Recognition of the transcriptional regulator TfdS by a nanobody

The surface covered by this nanobody ran across several helices, short strands and adjoining loops of TfdS, an HTH-type transcriptional regulator from Lachnospiraceae. All structures and effects described here were computed, not measured, and each outcome came from comparing predicted interfaces.

Target sequence: MTLQQLKYVVTVAETGTITNAAKKLYISQPSLTNAIHELEKEMNIVIFQRTNKGIVLSREGEDFLEYARQVLEQAAILEDKYKGQDGGRTQFFLLFRGDFFTFGEKEKYPCERQGNAV

Starting nanobody: EVQLAESGGGLVEPGGSLRLSCAASGRISSDYDLGWGRQAPGKQRELVATIFSDGTTDYVDSVKGRFTISRDNAKNTVYLQMNSLKPEDTAVYYCNAQHWSGGRIGYESWGQGTQVTVSS

Computed backbone of the complex, before any changes:
Amino acid sequence: MTLQQLKYVVTVAETGTITNAAKKLYISQPSLTNAIHELEKEMNIVIFQRTNKGIVLSREGEDFLEYARQVLEQAAILEDKYKGQDGGRTQFFLLFRGDFFTFGEKEKYPCERQGNAV
Amino acid sequence: EVQLAESGGGLVEPGGSLRLSCAASGRISSDYDLGWGRQAPGKQRELVATIFSDGTTDYVDSVKGRFTISRDNAKNTVYLQMNSLKPEDTAVYYCNAQHWSGGRIGYESWGQGTQVTVSS
């Protein structure tokens, strides 16, 4: 199981289609579907069900995605903590805050993270 | 991956009818759910009609009773009969195919589109 596989499954669930998910992820559809199939095989579940109303999440798929979102959230927190060590601010704030205050002297957050690039 | 080619679009007066056709360049089997979507200028593409392998159909409310989707597996073709057309139906219409592999989600294909214009 990989963070990439979890991100792919969550993205399909959020966008509702394979086309939109592949576009958002900047990958080919075969890459996306193969990764989903490998994850489903490893976990012995079917996440996306075929119905006469279209694509829906299975019961196991809904449960799995709840955990997958939590794993991805913790991974993002971990990345933000260490990748952002050189500043506590987003590039958006730095560009927006070109005024009289230099917020370097008021470091309100000790974490120097880069996760909020603009 | 199936490739899809739409035809049958054109200019029609309000209340008129058009029949769209979609030819598939590859086998269309029971592993495909087929459909039609449309995209009006400045709007997002929306799926408006779907036909499943068991013959079941689904429509969005705005076209129910006016549009009929059908498939001819022997001819590898999907049709959309559009009746009682309104100016609001003006859009590029796209054929859609959703593949399923052993009950697992597969790839999704769209055609290049055919223009339908409903105006006096």
């Amino acid at each position: 199981m990989t963070l990439q596989q979890l991100k792919y499954v969550v993205t399909v669930a959020e966008t509702g289609t394979i086309t939109n998910a592949a576009k958002k992820l900047y990958i080919s559809q075969p890459s996306l579907t193969n990764a989903i199939h490998e994850l489903e095989k490893e976990m012995n579940i079917v996440i996306f069900q075929r119905t006469n109303k279209g694509i829906v999440l299975s019961r196991e798929g809904e449960d799995f995605l709840e955990y997958a979102r939590q794993v991805l959230e913790q991974a993002a927190i971990l990345e933000d903590k260490y990748k952002g060590q050189d500043g506590g601010r987003t590039q958006f704030f730095l560009l927006f805050r070109g005024d009289f205050f230099t917020f370097g002297e008021k470091e309100k957050y000790p974490c120097e993270r880069q996760g909020n690039a603009v | 991956e199936v490739q899809l080619a739409e035809s049958g679009g054109g200019l029609v007066e309000p209340g008129g009818s058009l029949r769209l056709s979609c030819a598939a360049s590859g086998r269309i089997s029971s592993d495909y759910d087929l459909g039609w979507g449309r995209q009006a200028p400045g709007k997002q593409r929306e799926l408006v009609a779907t036909i499943f392998s068991d013959g079941t159909t689904d429509y969005v409310d705005s076209v129910k009773g006016r549009f009929t989707i059908s498939r001819d597996n022997a001819k590898n073709t999907v049709y959309l009969q559009m009746n009682s057309l309104k100016p609001e139906d003006t859009a590029v219409y796209y054929c859609n195919a959703q593949h399923w592999s052993g009950g697992r989600i597969g790839y999704e294909s769209w055609g290049q589109g055919t223009q339908v214009t409903v105006s006096s």

Residues are numbered sequentially along each chain, without an antibody numbering scheme. Every substitution was made in the nanobody, and each mutant was compared with the template, meaning the best design up to that point.

The substitution Q98Y replaced a CDR3 glutamine that lay against the target's Ile55. For Q98Y, the model expected binding to fall. The tyrosine reached the target's Ile18 as well as Ile55, and CDR1 and CDR2 gained polar contacts with Arg50. However, the nanobody's Tyr32 lost its backbone hydrogen bond to Arg50, Asp58 its salt bridge to Lys53, and Trp100 its contact with Phe48. The larger ring may have unsettled its neighbours.

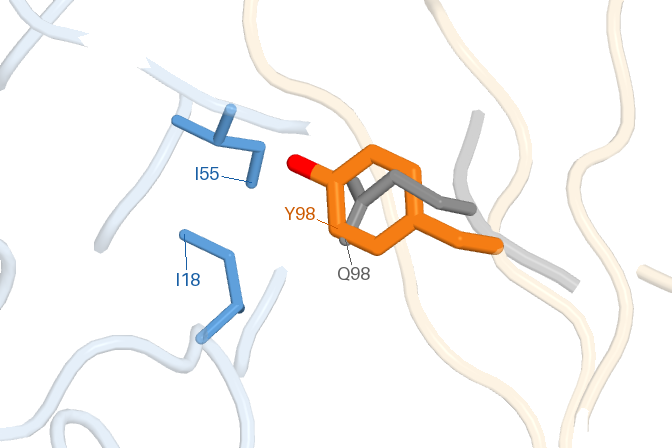
Q98Y beside the target's Ile18 and Ile55, with the old side chain gray, the new one orange and target residues blue. Each close-up shows one of several predicted models, with close polar atoms joined by dashes; the text goes by what most predictions agree on, which may be fewer bonds.

I105E/Y107D altered two CDR3 residues. Ile105 had nestled among the target's Ile18, Ile36, Phe48 and Ile55, with a backbone hydrogen bond to His37, while Tyr107 had rested on Gln29. The pair seemed to diminish predicted affinity sharply, and no reliable complex emerged. Burying a carboxylate among nonpolar side chains is costly, although the two substitutions were not tested apart.

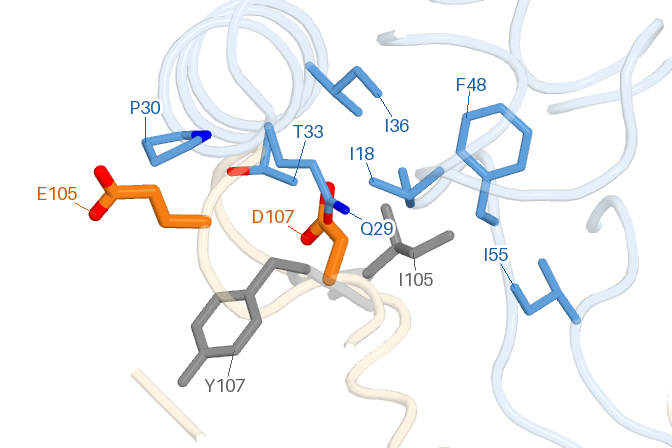
I105E/Y107D overlaid on the template's pose, near the target's Ile18, Gln29, Ile36, Phe48 and Ile55.

R104N shortened a CDR3 arginine that lay on the target's His37, formed a salt bridge with Glu40 and donated a hydrogen bond to the backbone of Ile45. This mutant was predicted to bind less tightly than the template. Asparagine kept only the His37 contact, presumably because it lacked the reach and charge for the other two.

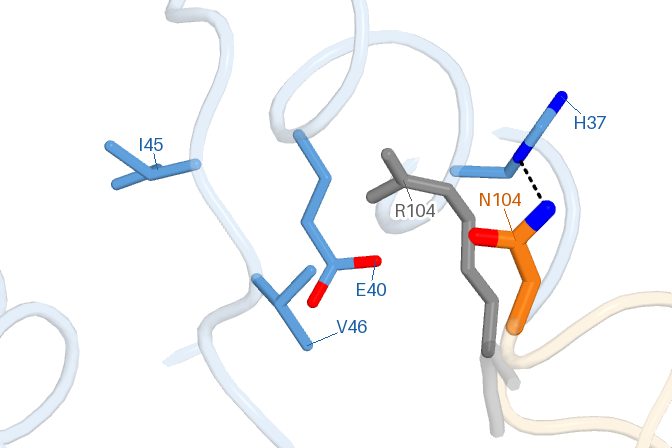
R104N with the target's His37, Glu40, Ile45 and Val46.

Y32Q/D33W changed two CDR1 residues that held the target's Arg50, Tyr32 through a backbone hydrogen bond and Asp33 through packing and a salt bridge. Compared with the template, the pair produced much looser binding in the model, which could not place the nanobody with confidence. Removal of the charge opposite Arg50 was a plausible cause, but either substitution could have contributed.

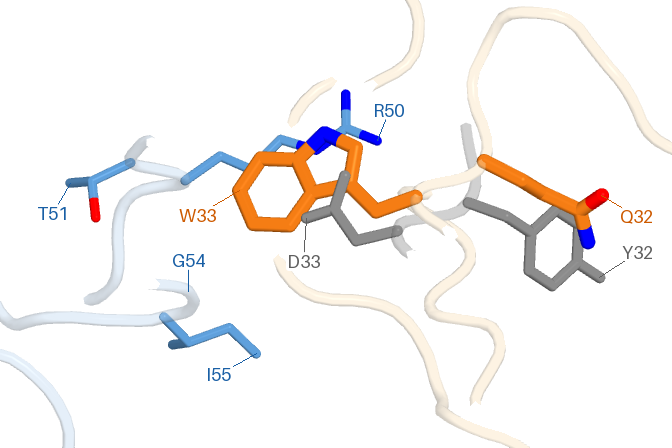
Y32Q/D33W near the target's Arg50, Thr51, Gly54 and Ile55.

R104E reversed the charge of the arginine that engaged the target's His37, Glu40 and Ile45. Binding was expected to fall. Like asparagine, glutamate retained only His37. Elsewhere, the nanobody's Glu108 gained a hydrogen bond to the backbone of Ile18, and Ile105 lost contact with Phe48. Since a neutral and an acidic replacement both fared worse, the missing arginine contacts offered a simpler explanation than repulsion alone.

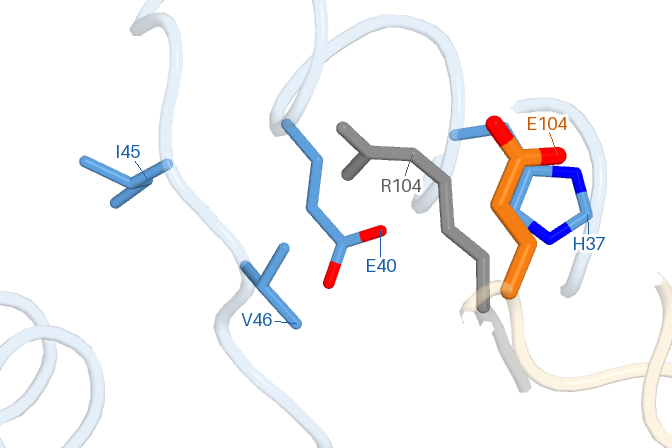
R104E with the target's His37, Glu40, Ile45 and Val46.

F52L/I105T combined a change to Phe52 of CDR2, which covered the target's loop from Thr51 to Gly54, with another at Ile105 in the nonpolar patch around Phe48. These substitutions appeared to reduce computed affinity greatly, leaving no dependable pose. Each removed nonpolar surface from a well-packed site, and their shares of the loss were unknown.

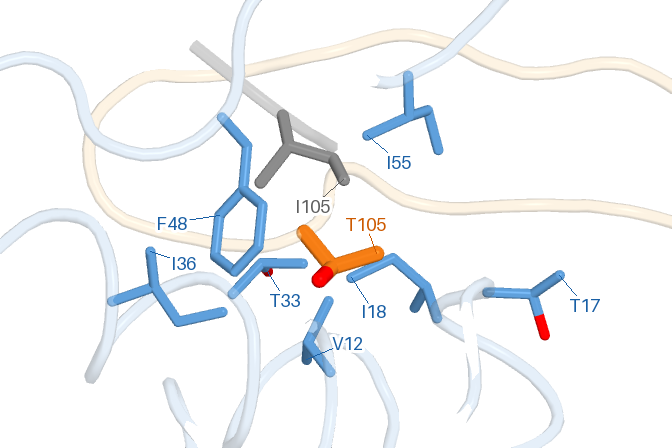
I105T overlaid on the template's pose, among the target's Ile18, Ile36, Phe48 and Ile55.

D31E lengthened a CDR1 aspartate that only grazed the target's Arg50. The mutant was predicted to bind more tightly and became the template. Glutamate also made only marginal contact with Arg50, so the contacts did not explain the gain.

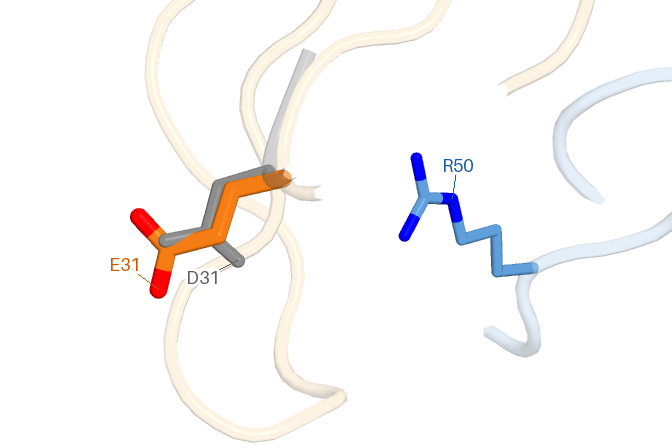
D31E beside the target's Arg50.

D54Y replaced a CDR2 aspartate that was hydrogen-bonded to the target's Asn52. Relative to the template, it gave far looser predicted binding. The nanobody adopted a different pose, with the tyrosine against the target's Leu3, Gln4 and Lys7 and bonded to the Gln4 backbone. A bulky ring probably suited the original site less well than a small hydrogen-bond acceptor.

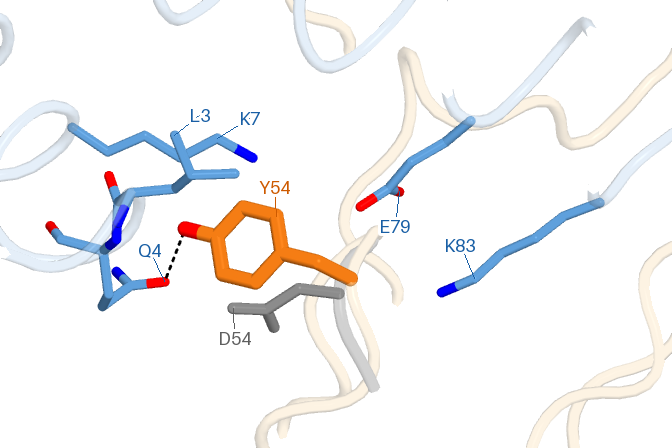
D54Y with the template overlaid on the mutant's pose, near the target's Leu3, Gln4 and Lys7.

D33Y changed, this time alone, the CDR1 aspartate that formed a salt bridge with the target's Arg50. The model expected binding to fall steeply and found no convincing arrangement of the chains. Together with the earlier tryptophan mutant, this suggested that an aromatic ring could not stand in for the compact carboxylate, whether because of its bulk or its lack of charge.

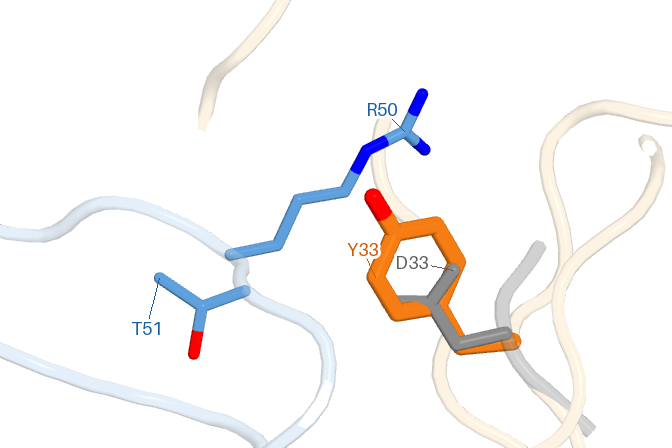
D33Y near the target's Arg50 and Thr51.

S101E/Y107V altered Ser101 of CDR3, which had no consistent target contact, and Tyr107, which in this template lay on the target's Pro30. The pair seemed to enhance predicted affinity, and both substitutions were carried forward. Glu101 reached the target's His37, while Val107 touched both Gln29 and Pro30. The added contact or a closer fit of valine against the helix could have been responsible.

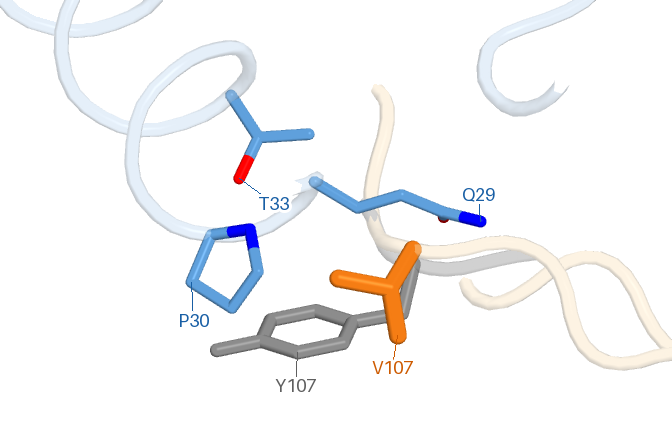
Y107V with the target's Gln29, Pro30 and Thr33.

S53W/N96W introduced tryptophans at Ser53 of CDR2, which just brushed the target's Arg50, and Asn96 of CDR3, which made no lasting contact. This mutant was computed to bind more tightly and became the next template. Trp53 spread over the target's Arg50, Thr51 and Asn52, whereas Trp96 remained without a steady partner. The nanobody's Glu108 gained a bond to the Ile18 backbone, and Asp58 lost its salt bridge to Lys53. The broad indole face of Trp53 offered a likely explanation, though an indirect effect of Trp96 could not be excluded.

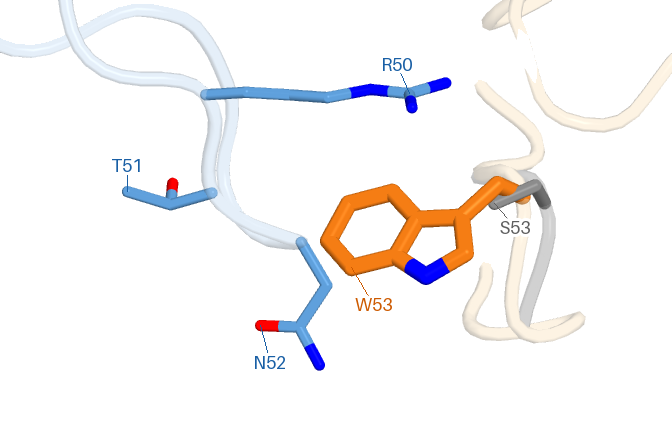
S53W with the target's Arg50, Thr51 and Asn52.

Y32L/R104K replaced Tyr32, now at the fringe of the target's Arg50, and Arg104, still engaged with His37, Glu40 and Ile45. Compared with the template, the pair produced much weaker modelled binding and no trustworthy pose. Lysine preserved the charge but may not have reproduced the hydrogen bonds of the branched guanidinium group. The leucine might equally have disturbed CDR1.

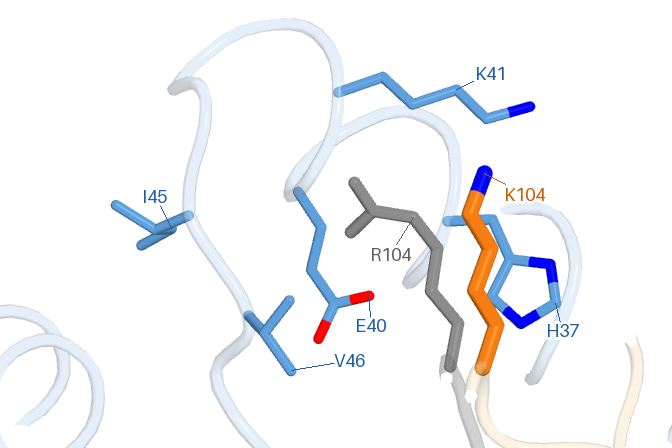
R104K overlaid on the template's pose, near the target's His37, Glu40 and Ile45.

Q98E/R104N changed the glutamine beside the target's Ile55 along with the arginine paired with Glu40. Binding was expected to fall drastically, and the placement of the nanobody became uncertain. R104N alone had been less damaging, which hinted at an added cost for a charge beside Ile55, although that comparison involved an earlier template.

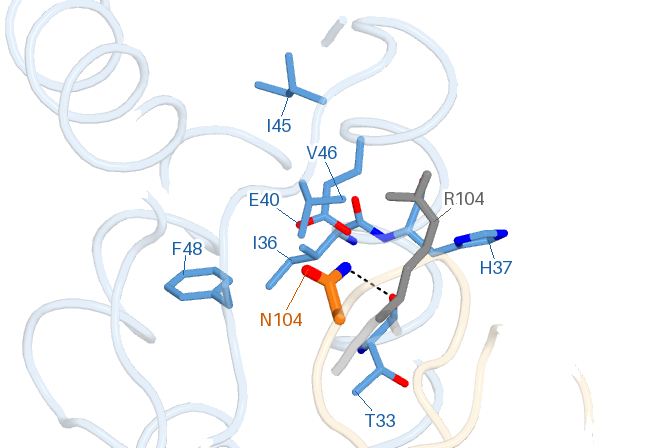
R104N near the target's His37, Glu40, Ile45 and Phe48.

E108N shortened and neutralized a CDR3 glutamate that was hydrogen-bonded to the target's Thr19 side chain and to the backbone of Ile18 and Thr19, while its own backbone bonded to Gln29. The substitution appeared to diminish predicted affinity severely. The pose shifted, bringing Asn108 to the target's Pro30 and Thr33, and the nanobody's Phe52 lost its hold on Asn52, Lys53 and Gly54. A long carboxylate side chain had probably anchored this edge of the interface.

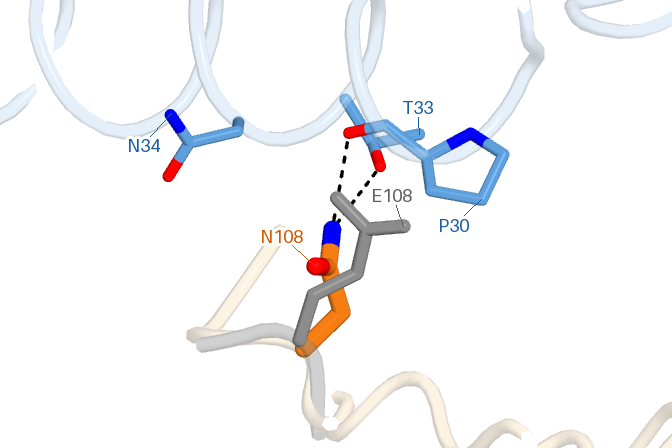
E108N with the template overlaid on the mutant's pose, near the target's Pro30, Thr33 and Asn34.

W53S/V107Y restored two starting residues, removing Trp53 from the target's Arg50, Thr51 and Asn52, and Val107 from Gln29 and Pro30. The mutant was predicted to bind far less tightly than the template. Serine offered only a hydrogen bond to Arg50, and tyrosine kept Gln29 but not Pro30. Because Trp96 and Glu101 were still present, at least one of Trp53 and Val107 evidently mattered, probably through packing.

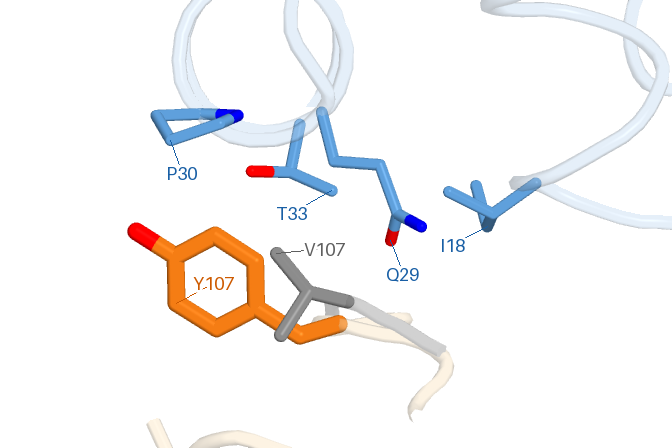
V107Y with the target's Ile18, Gln29, Pro30 and Thr33.

F52Y/E108L added a hydroxyl to the ring lying on the target's Asn52, Lys53 and Gly54, and replaced the glutamate bonded to Ile18, Thr19 and Gln29. The pair gave much looser computed binding, with no well-defined complex. Leucine could not accept the glutamate's side-chain hydrogen bonds, in keeping with the E108N result, but the tyrosine's contribution remained unresolved.

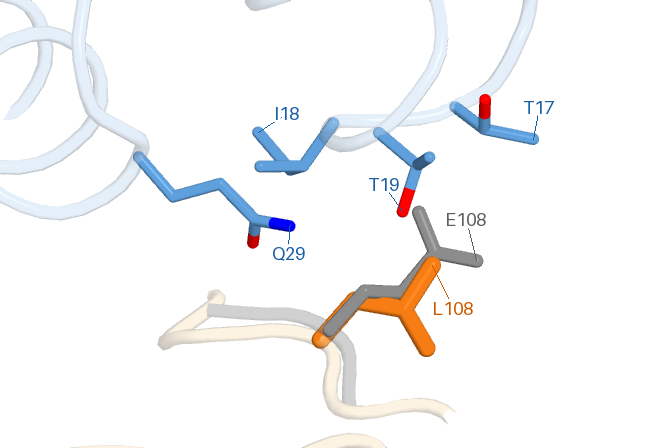
E108L overlaid on the template's pose, near the target's Thr17, Ile18, Thr19 and Gln29.

The best design overall carried D31E/S53W/N96W/S101E/Y107V. It was predicted to bind far better than the starting nanobody, and its interface was modelled with confidence.

Final nanobody: EVQLAESGGGLVEPGGSLRLSCAASGRISSEYDLGWGRQAPGKQRELVATIFWDGTTDYVDSVKGRFTISRDNAKNTVYLQMNSLKPEDTAVYYCWAQHWEGGRIGVESWGQGTQVTVSS

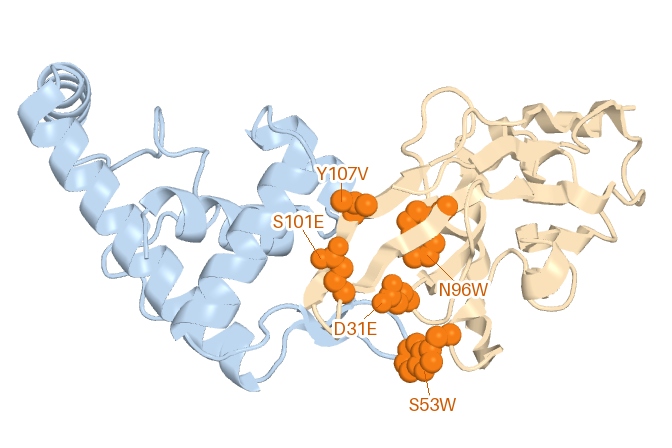
The whole final complex, with the target pale blue, the nanobody pale orange and side chains that differ from the start as orange spheres.

The predictions favored three polar anchors on the nanobody: Asp33 opposite the target's Arg50, Arg104 reaching Glu40 and the Ile45 backbone, and Glu108 bonded to Ile18 and Thr19. Between them, the favored design covered the target's nonpolar patch around Phe48 and Ile55 with Trp100, which was never varied, and Ile105, with Gln98 alongside. On the target's Arg50 to Gly54 segment, the model preferred a small polar residue at nanobody position 54 and, on evidence from double mutants, aromatic faces at 52 and 53. Similar paired evidence supported a compact valine at 107 against Gln29 and Pro30 and a glutamate at 101 beside His37, while glutamate at 31 helped for no clear reason. The predictions argued against shortening or neutralizing the anchors, against tyrosine at 33, 54 or 98 and, less certainly, against polar or charged replacements for Ile105.